Biochemist: The target is Conserved Oligomeric Golgi complex subunit 6 C-terminal domain-containing protein, from vertebrates.

Target sequence: MLAWLHQAIATEHEQLEVLLSAAPGNEMMSQEVLGHITEGVCRPLKIRIEQVLVADPGAVLLFRLSNVLKFYQQTIGGVVGDQAADLLVTLAKMEHLGRQVFLSTLAQHAGSMLDKVETPSADLSPPALLNQTLTLLCELLTSQDAWVVPLDDRQAHFSQVLSCVLDPLLQMVSLEAGELQRPAMATFLVNCLHRVHGALAPHEVSEERLDSLQLQIDAHLDTLVSENASFVLSSAGLGSIYAFLQQRKGSQTPLSEEPTLDVSSVKTAMMQFDRYLSSPDHLILPQLDLLLSATLREKVKKRSAEVVCDAYEDVYMALTAPGQAYGNLAAVIPRTSAQVRGLLL

Starting minibinder: NELREALEKLKAQFEKNLKQLKELYMNVLELLASIFEGAADSGDDGDDVEELYEEAVDYIIDLYEEHVKEMIESFKRRIKRVIKFYKSQE

This is the structural model for those sequences.
């Protein structure tokens, strides 16, 4: 609540009451008397609003001031009509000035964010400035309900506020992520974007904006799925085998005759992979523990397990194909693709 | 229970915003009462002034009712958005 603004408006109400008491008792029409009396409050109102603007009251207060001025412009305009044209013009001018100062204040906040780009913390959590900016944005969006204007004006205001605040916030997050290695970058961006999306979801922002945020989150989750699957394959002994098979161009040489794919090397890799299968949660990309959403972390783990299963199937089918010369396949490759899927999925 | 907490937060904000709206409309009604009281004291046209005052009050009450209706519809839309968000997290 804008207690000092309400007091300023209450003071103008008292001045109007004094002016009405001092008005000549004469034969003027009631609407002409209302018009004359309302002219008398224009200068005091203008001075008071300008005093507030000079005090640098912050974005939330400026936004509420502009909304309250628009509210009085509409309500008083509906009652007194053309007879109070000077008052309505004064209210419109003060509302416009307040809005320009508000937008300038938002622009200064945006510039300050982009000047304060810092390296993300080691735990890849969203920066404090992101939380502070989301608090500001949510306060602005919530205060819109006192607005009397048509819904179309309300939507334009939301779009303008989002452009001034949200877009620079997203740019700051992208810049902070730019020096991180790919797994850390994707984790940090998901943490930030998911928090932004969750903060905006209860508000009447455009579905296009929310859908755009979700698409960005999904792209970074896809990155984490790929990175975790790669990490698991490399750490569980299948990385070299899978990489060789992806590069092979229809060679007719039996795979067991390749130096990295001989019987001993495949047996060692399959033993290492079997140890992974006994405790799969022990071997995950370290950055996944830094995802703040447990739901998104489990989604990445599950999708990445599907990728690992698909990679094992490719390896299994290639090594068990006719003519690869491994001899006793059950001794070399003890688990089928179906068995691996059953253990991981 | 994140969904329940989010819905309770929405309810609290709606109640706060409705209280603020009532205060704004009460301020307008008080201003109108002062204006029309002064006009009635100025002349012999008390019946004409009283009729204009009653029309102004009815106009402001109609605006208030329309604004409350819009706030309720906004609140319903926001509830739907919160529920959709938490369902998408499953």
């Amino acid at each position: 609540m804008l207690a000092w603004l309400h007091q300023a408006i209450a003071t103008e109400h008292e001045q109007l009451e004094v002016l009405l008491s001092a008005a000549p008792g004469n034969e003027m029409m009631s609407q002409e008397v209302l018009g004359h009396i309302t002219e008398g409050v224009c200068r005091p109102l203008k001075i008071r609003i300008e005093q507030v603007l000079v005090a640098d009251p912050g974005a939330v207060l400026l936004f509420r001031l502009s909304n309250v001025l628009k509210f009085y412009q509409q309500t008083i305009g509906g009652v007194v009509g053309d007879q109070a044209a000077d008052l309505l013009v004064t209210l419109a001018k003060m509302e416009h000035l307040g809005r320009q100062v508000f937008l300038s204040t938002l622009a200064q906040h945006a510039g300050s964010m982009l000047d304060k780009v810092e390296t993300p913390s080691a735990d890849l959590s969203p920066p404090a400035l992101l939380n502070q900016t989301l608090t500001l944005l949510c306060e602005l969006l919530t205060s819109q309900d006192a607005w009397v204007v048509p819904l179309d004006d309300r939507q334009a205001h939301f779009s303008q506020v989002l452009s001034c605040v949200l877009d620079p916030l997203l740019q700051m997050v992208s810049l902070e992520a730019g020096e991180l290695q790919r797994p850390a970058m994707a984790t940090f961006l998901v943490n930030c974007l998911h928090r932004v999306h969750g903060a905006l979801a209860p508000h009447e922002v455009s579905e296009e904006r929310l859908d755009s945020l979700q698409l960005q989150i999904d792209a970074h989750l896809d990155t984490l799925v790929s990175e975790n699957a790669s990490f698991v394959l490399s750490s569980a002994g299948l990385g070299s085998i899978y990489a060789f098979l992806q590069q092979r161009k229809g060679s007719q040489t039996p795979l067991s005759e390749e130096p990295t794919l001989d019987v001993s090397s495949v047996k060692t890799a399959m033993m290492q992979f079997d140890r992974y299968l006994s405790s799969p949660d022990h071997l995950i990309l370290p950055q996944l523990d830094l995802l703040l959403s447990a739901t998104l972390r489990e989604k990445v783990k599950k999708r990445s397990a599907e990728v690992v299963c698909d990679a094992y199937e490719d390896v299994y089918m290639a090594l068990t194909a006719p003519g690869q010369a491994y001899g006793n396949l059950a001794a070399v490759i003890p688990r089928t693709s179906a068995q691996v899927r059953g253990l991981l999925l | 229970n994140e969904l329940r907490e989010a819905l309770e937060k929405l309810k609290a904000q709606f109640e706060k915003n409705l209280k603020q709206l009532k205060e704004l409309y009460m301020n307008v009604l008080e201003l109108l009462a002062s204006i029309f009281e002064g006009a009635a004291d100025s002349g012999d046209d008390g019946d004409d002034v009283e009729e204009l005052y009653e029309e102004a009050v009815d106009y402001i009450i109609d605006l208030y009712e329309e604004h409350v209706k819009e706030m309720i519809e906004s609140f319903k839309r926001r509830i739907k958005r919160v529920i959709k968000f938490y369902k998408s997290q499953e």

Structural biologist: Every structure and outcome here is predicted by a model, and none is measured.

Biochemist: The first binder mutant is L31->N/Y59->S. What happens?

Structural biologist: In the parent, meaning the best design so far, L31 touches target H13 and L16, and Y59 lies against target G78 and V79. Predicted affinity decreases. N31 hydrogen-bonds to target H6, while S59 has no lasting contact. Lost hydrophobic cover probably outweighs the new bond.

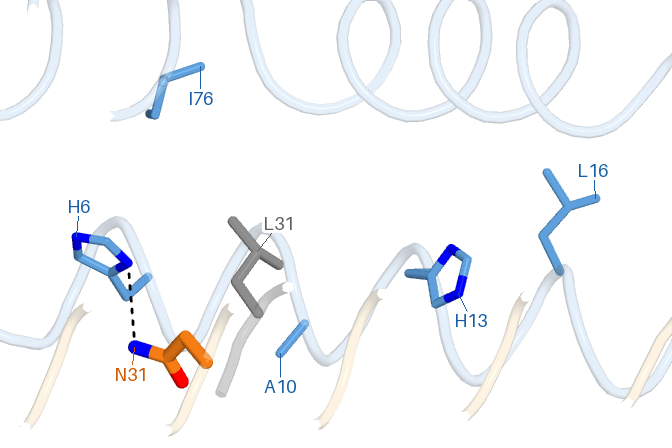
L31->N, old side chain gray and new orange, with target residues including H6, H13 and L16 in blue. In every panel, a dashed line is a polar contact in that particular model; the text goes by what most predictions agree on, which may be fewer bonds.

Biochemist: And Y25->N/L32->K?

Structural biologist: Y25 rests on target F71, and L32 on target V79. The predicted loss is large, and the binder cannot be placed reliably. Polar side chains presumably suit these hydrophobic partners poorly, though either edit could be responsible.

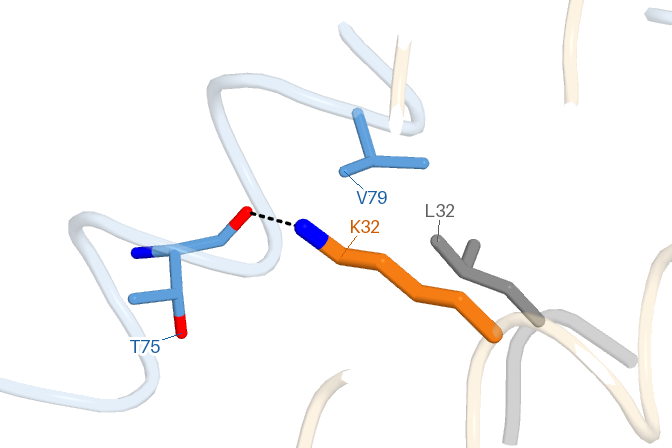
L32->K with target T75 and V79.

Biochemist: What about F36->I/S74->A/K84->E?

Structural biologist: F36 has no regular partner, S74 hydrogen-bonds to target E204, and K84 forms a salt bridge with target E207. Predicted affinity is essentially unchanged, so the parent stays. None of the replacements holds a contact, suggesting those polar links are dispensable here.

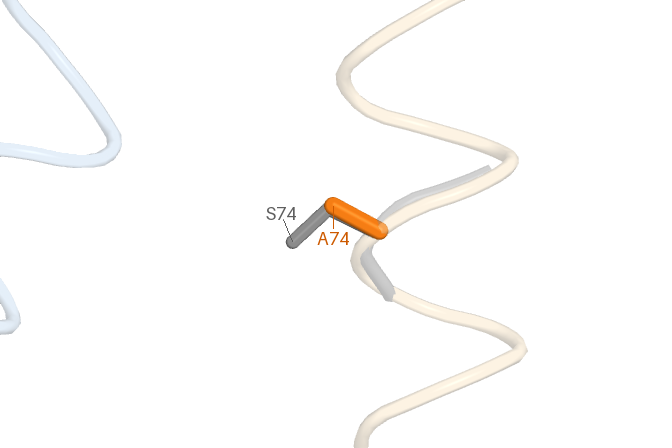
S74->A, with the old binder overlaid on the new pose and no target residue close enough to draw.

Biochemist: How does Y25->W/F85->Q fare?

Structural biologist: Y25 meets target F71, while F85, on the second helix, nestles against target H194, H197, G198 and A201. This mutant is less likely to bind, by the model. W25 keeps target F71 and adds T75, but Q85 offers only a hydrogen bond to the backbone of target G198. Losing the ring at 85 is a plausible cause.

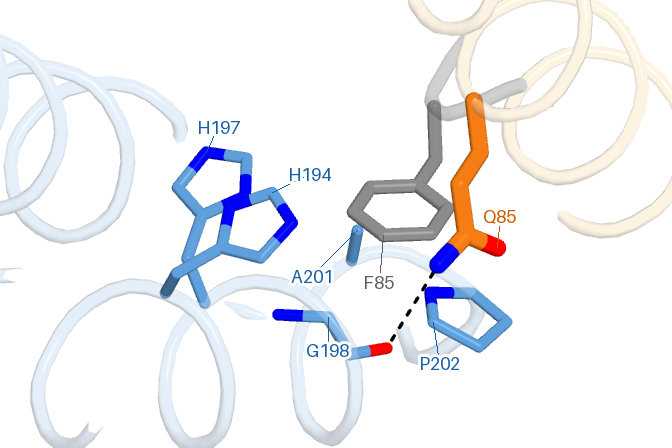
F85->Q with target H194, H197, G198 and A201.

Biochemist: Next is L31->Q/R78->L/V82->Y.

Structural biologist: L31 touches target H13 and L16, and V82 target P202. R78 forms a salt bridge with target D145 and lies along the target's P202 to E204 loop, bonding to its backbone. The result is a predicted loss. L78 and Y82 still touch the loop, but the arginine's polar links vanish and Q31 disengages. Either could matter.

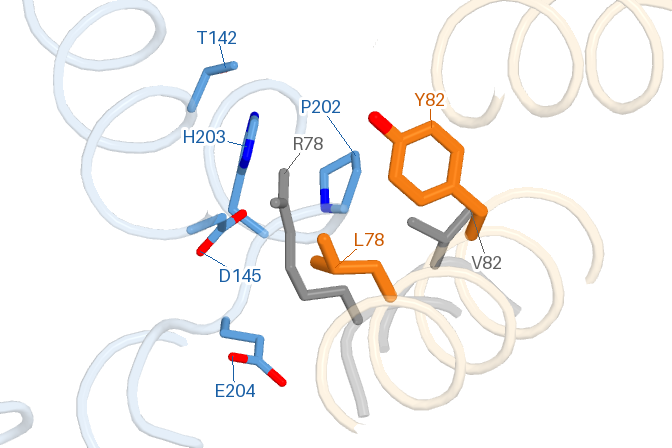
R78->L/V82->Y with target D145, P202, H203 and E204.

Biochemist: What does L32->F/A56->L do?

Structural biologist: Both original residues contact target V79. Predicted affinity drops. The replacements keep that contact, and F32 also reaches target I76 and V80, but the pose moves and binder L31 leaves target L16. The contacts give no clear explanation, though the extra bulk may fit poorly.

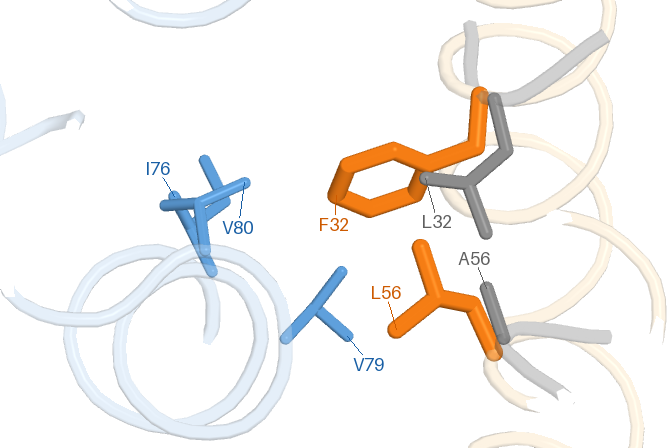
L32->F/A56->L with target I76, V79 and V80.

Biochemist: And E23->Q/Y25->K/N27->Q?

Structural biologist: E23 has no lasting contact, Y25 leans on target F71, and N27 grazes target Y72. By the model, binding becomes far less likely, and no trustworthy pose emerges. Removing the aromatic ring at 25 is again a suspect, though that edit is not isolated.

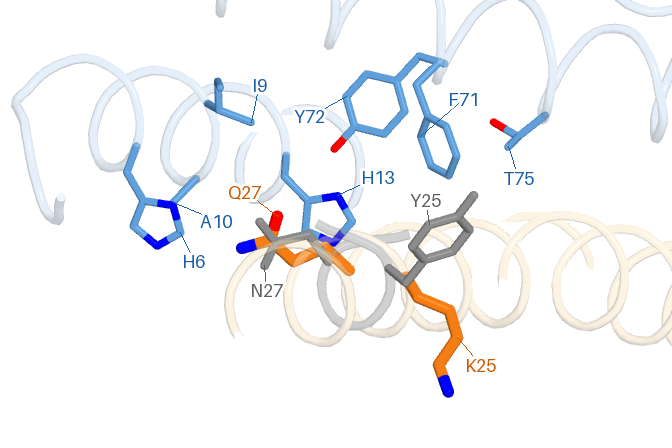
Y25->K/N27->Q with target H13, F71, Y72 and T75.

Biochemist: What comes of L63->F/E70->A?

Structural biologist: L63 brushes target T75, and E70 pairs with the positive charge of target R154. There is no appreciable predicted change, and neither edit is kept. F63 meets target Q74 and T75, and A70 target V149. The added packing may just offset the lost contacts.

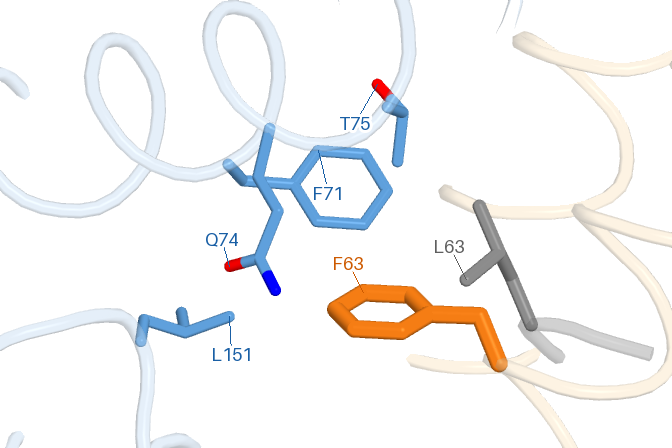
L63->F with target F71, Q74 and T75.

Biochemist: How about R77->M/F85->Q?

Structural biologist: R77 forms a salt bridge with target E204 but sits near the like charge of target R154. F85 covers the patch around target G198. Predicted affinity falls. M77 only skims target E204, Q85 again bonds to target G198's backbone, and binder Q89 loses its bond to target H194. Both Q85 mutants suggest that a hydrogen bond cannot replace the ring's packing.

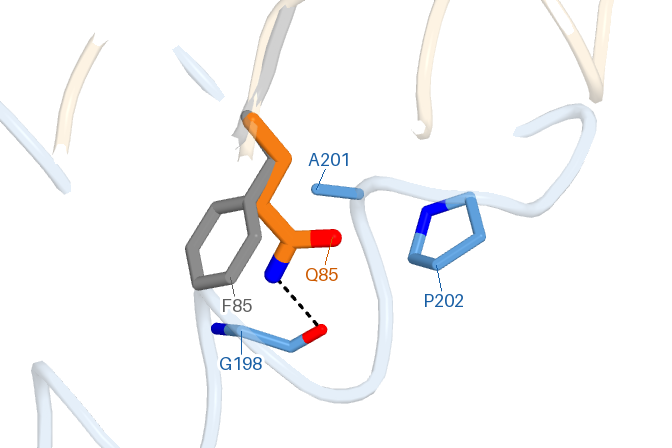
F85->Q with target G198, A201 and P202, the old binder overlaid on the new pose.

Biochemist: Next is E23->F/L24->H.

Structural biologist: E23 has no regular partner, and L24 touches target F71. This is a predicted gain, and the mutant becomes the parent. H24 fits among target V68, F71, Y72 and W147, and both it and binder N27 hydrogen-bond to target Y72. F23 makes no lasting contact, so histidine seems the likelier contributor, offering aromatic neighbors a flat ring that can also hydrogen-bond.

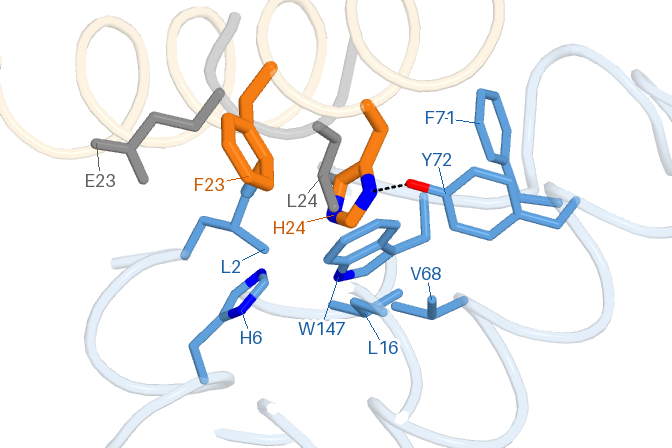
E23->F/L24->H with target V68, F71, Y72 and W147.

Biochemist: And H24->L/H67->S?

Structural biologist: H24 occupies that aromatic cluster, while H67 has no stable contact in this parent. The mutant is less likely to bind, by the model. L24 reaches only target F71, binder N27 loses its bond to target Y72, and S67 is unengaged. That supports histidine's importance at 24, although the other edit may contribute.

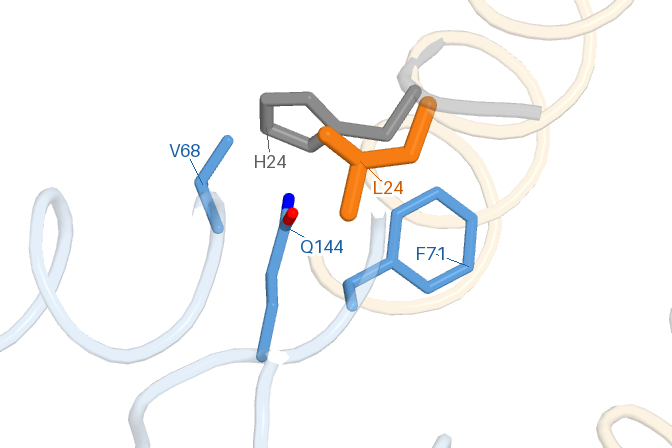
H24->L with target V68, F71 and Q144, the old binder overlaid on the new pose.

Biochemist: What about L31->I/M71->Q?

Structural biologist: L31 now rests on target I76, and binder M71 hardly reaches target D145. Predicted affinity increases, and both edits carry forward. I31 contacts target W4, Y72 and I76, while Q71 hydrogen-bonds to target D145's backbone. A differently branched hydrophobe may fit better, the amide may anchor the second helix, or both.

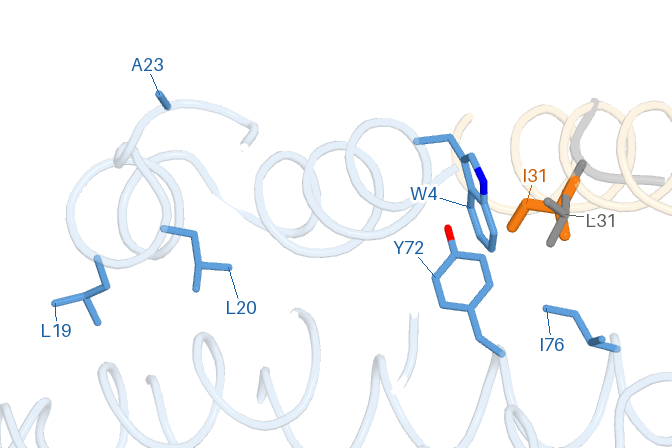
L31->I with target W4, Y72 and I76.

Biochemist: Then L10->M/Q71->E?

Structural biologist: L10 grazes target P202, and Q71 has that bond to target D145. Predicted affinity holds about level, so the parent remains. M10 settles against target P202, and E71 forms a salt bridge with target R154 as binder E70 loses its own. It looks like an even exchange.

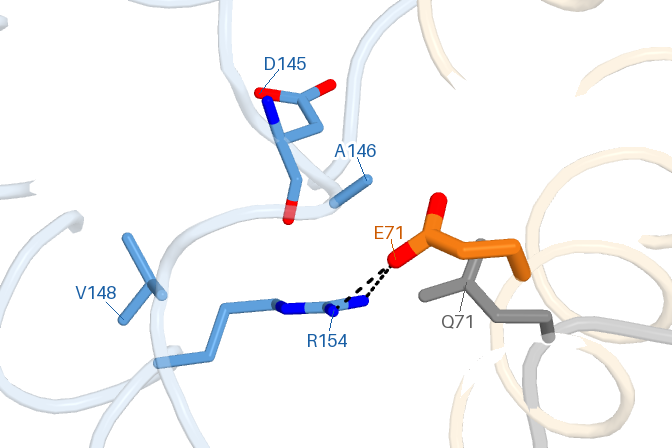
Q71->E with target D145, A146 and R154.

Biochemist: How does Y25->K/S42->Q turn out?

Structural biologist: Y25 lies against target F71 and T75, while S42 has no lasting contact. Predicted affinity decreases sharply. Neither replacement engages the target, and binder N27 and V28 lose packing against target Y72 and F71, respectively. Every mutant lacking a ring at 25 shows a large predicted loss, suggesting that the ring helps seat this helix.

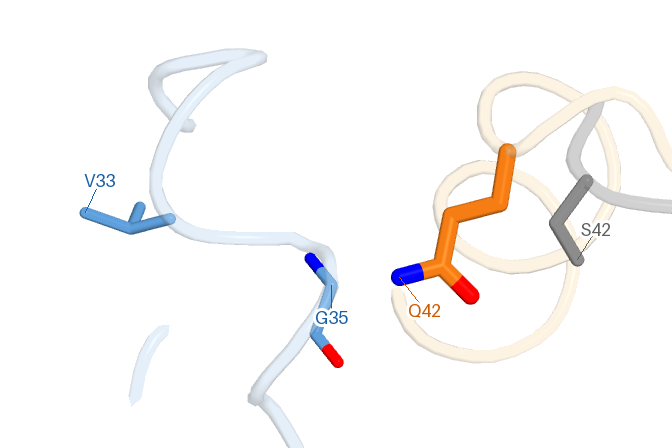
S42->Q with target V33 and G35.

Biochemist: And S74->I/F85->Y/Q89->R?

Structural biologist: S74 bonds to target E204, and F85 covers target H197, G198 and A201. Q89 bonds to target H194 and, through its own backbone, target T295. The model predicts a loss. I74 touches target R154 instead, Y85 loses target H197, and R89 keeps only the backbone bond. Even an added hydroxyl may be unwelcome at 85, but the edits cannot be separated.

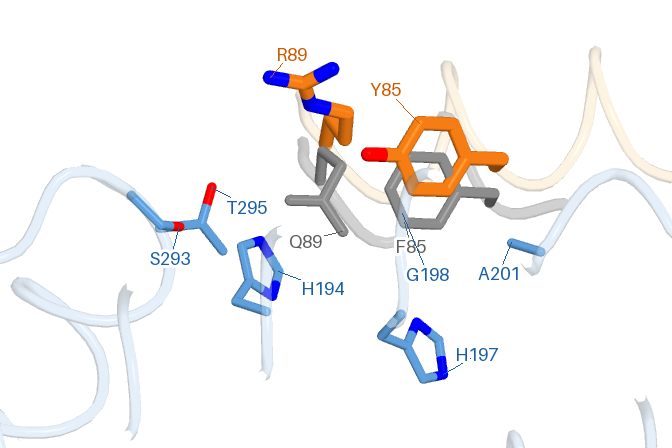
F85->Y/Q89->R with target H194, H197, G198, A201 and T295.

Biochemist: What happens with A39->W/Q89->N/E90->G?

Structural biologist: A39 has no regular partner, Q89 bonds to target H194 and T295, and E90 brushes target T295. This mutant is more likely to bind, by the model, and becomes the parent. W39 reaches target V80 and Q83. N89 hydrogen-bonds to target Q214, touches L296, and uses its backbone to bond to target H194 and S293, while G90 makes only glancing contact. Either end of the interface could supply the gain.

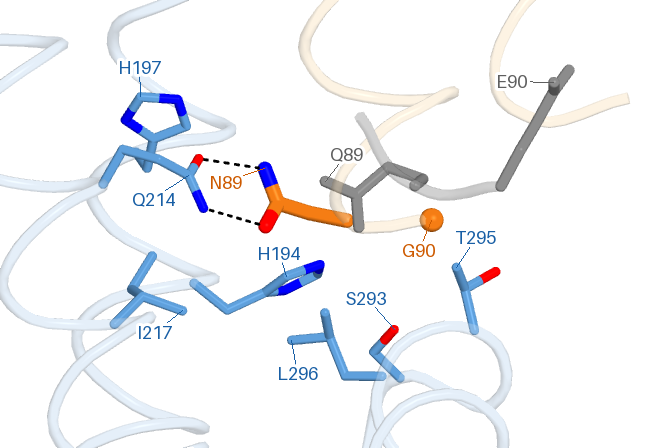
Q89->N/E90->G with target H194, Q214, S293 and L296.

Biochemist: And Q13->F/R81->I?

Structural biologist: Q13 touches target T142. R81 forms salt bridges with target E204 and E207, bonds to the backbone of target H203 and V205, and lies against target L210. A large predicted loss follows. F13 keeps its contact and adds target D145, whereas I81 touches only target A201. Dismantling the arginine's polar network is the likeliest reason.

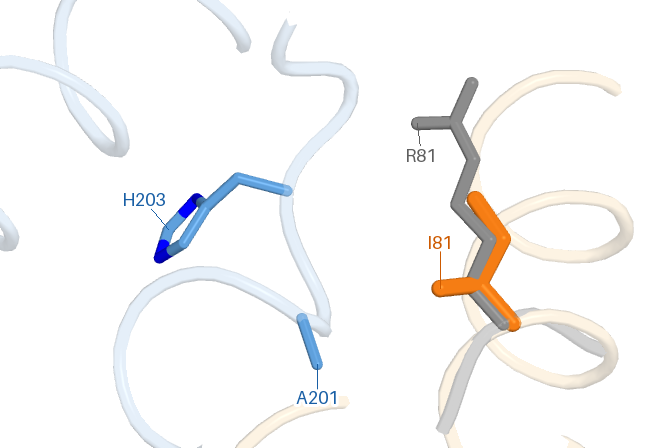
R81->I with target A201 and H203, the old binder overlaid on the new pose.

Biochemist: Which design is best overall?

Structural biologist: The one carrying E23->F/L24->H/L31->I/A39->W/M71->Q/Q89->N/E90->G. Its interface is confidently modelled, and its predicted gain over the start is large.

Final sequence: NELREALEKLKAQFEKNLKQLKFHYMNVLEILASIFEGWADSGDDGDDVEELYEEAVDYIIDLYEEHVKEQIESFKRRIKRVIKFYKSNG

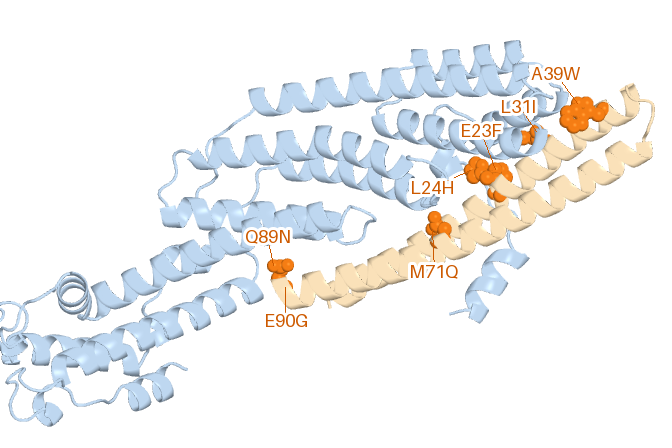
The final complex, target pale blue and binder pale orange, with side chains that differ from the start as orange spheres.

Biochemist: So what does this target want from a binder?

Structural biologist: Because the edits come in groups, individual preferences are inferences. On the binder's first helix, the predictions favor histidine at 24 and an aromatic ring at 25, beside target F71 and Y72. They also favor medium-sized hydrophobes at 31 and 32 against target I76 and V79, and possibly tryptophan at 39.

On the second helix, they favor arginines at 78 and 81 for the target's acidic side chains and exposed loop backbone, and phenylalanine at 85 over target G198. Tyrosine at 59, glutamine or glutamate at 71, and asparagine at 89 also appear to suit.

The predictions argue against making 25, 31, 32 or 85 polar, swapping those arginines for hydrophobes, or enlarging 32 and 56 together.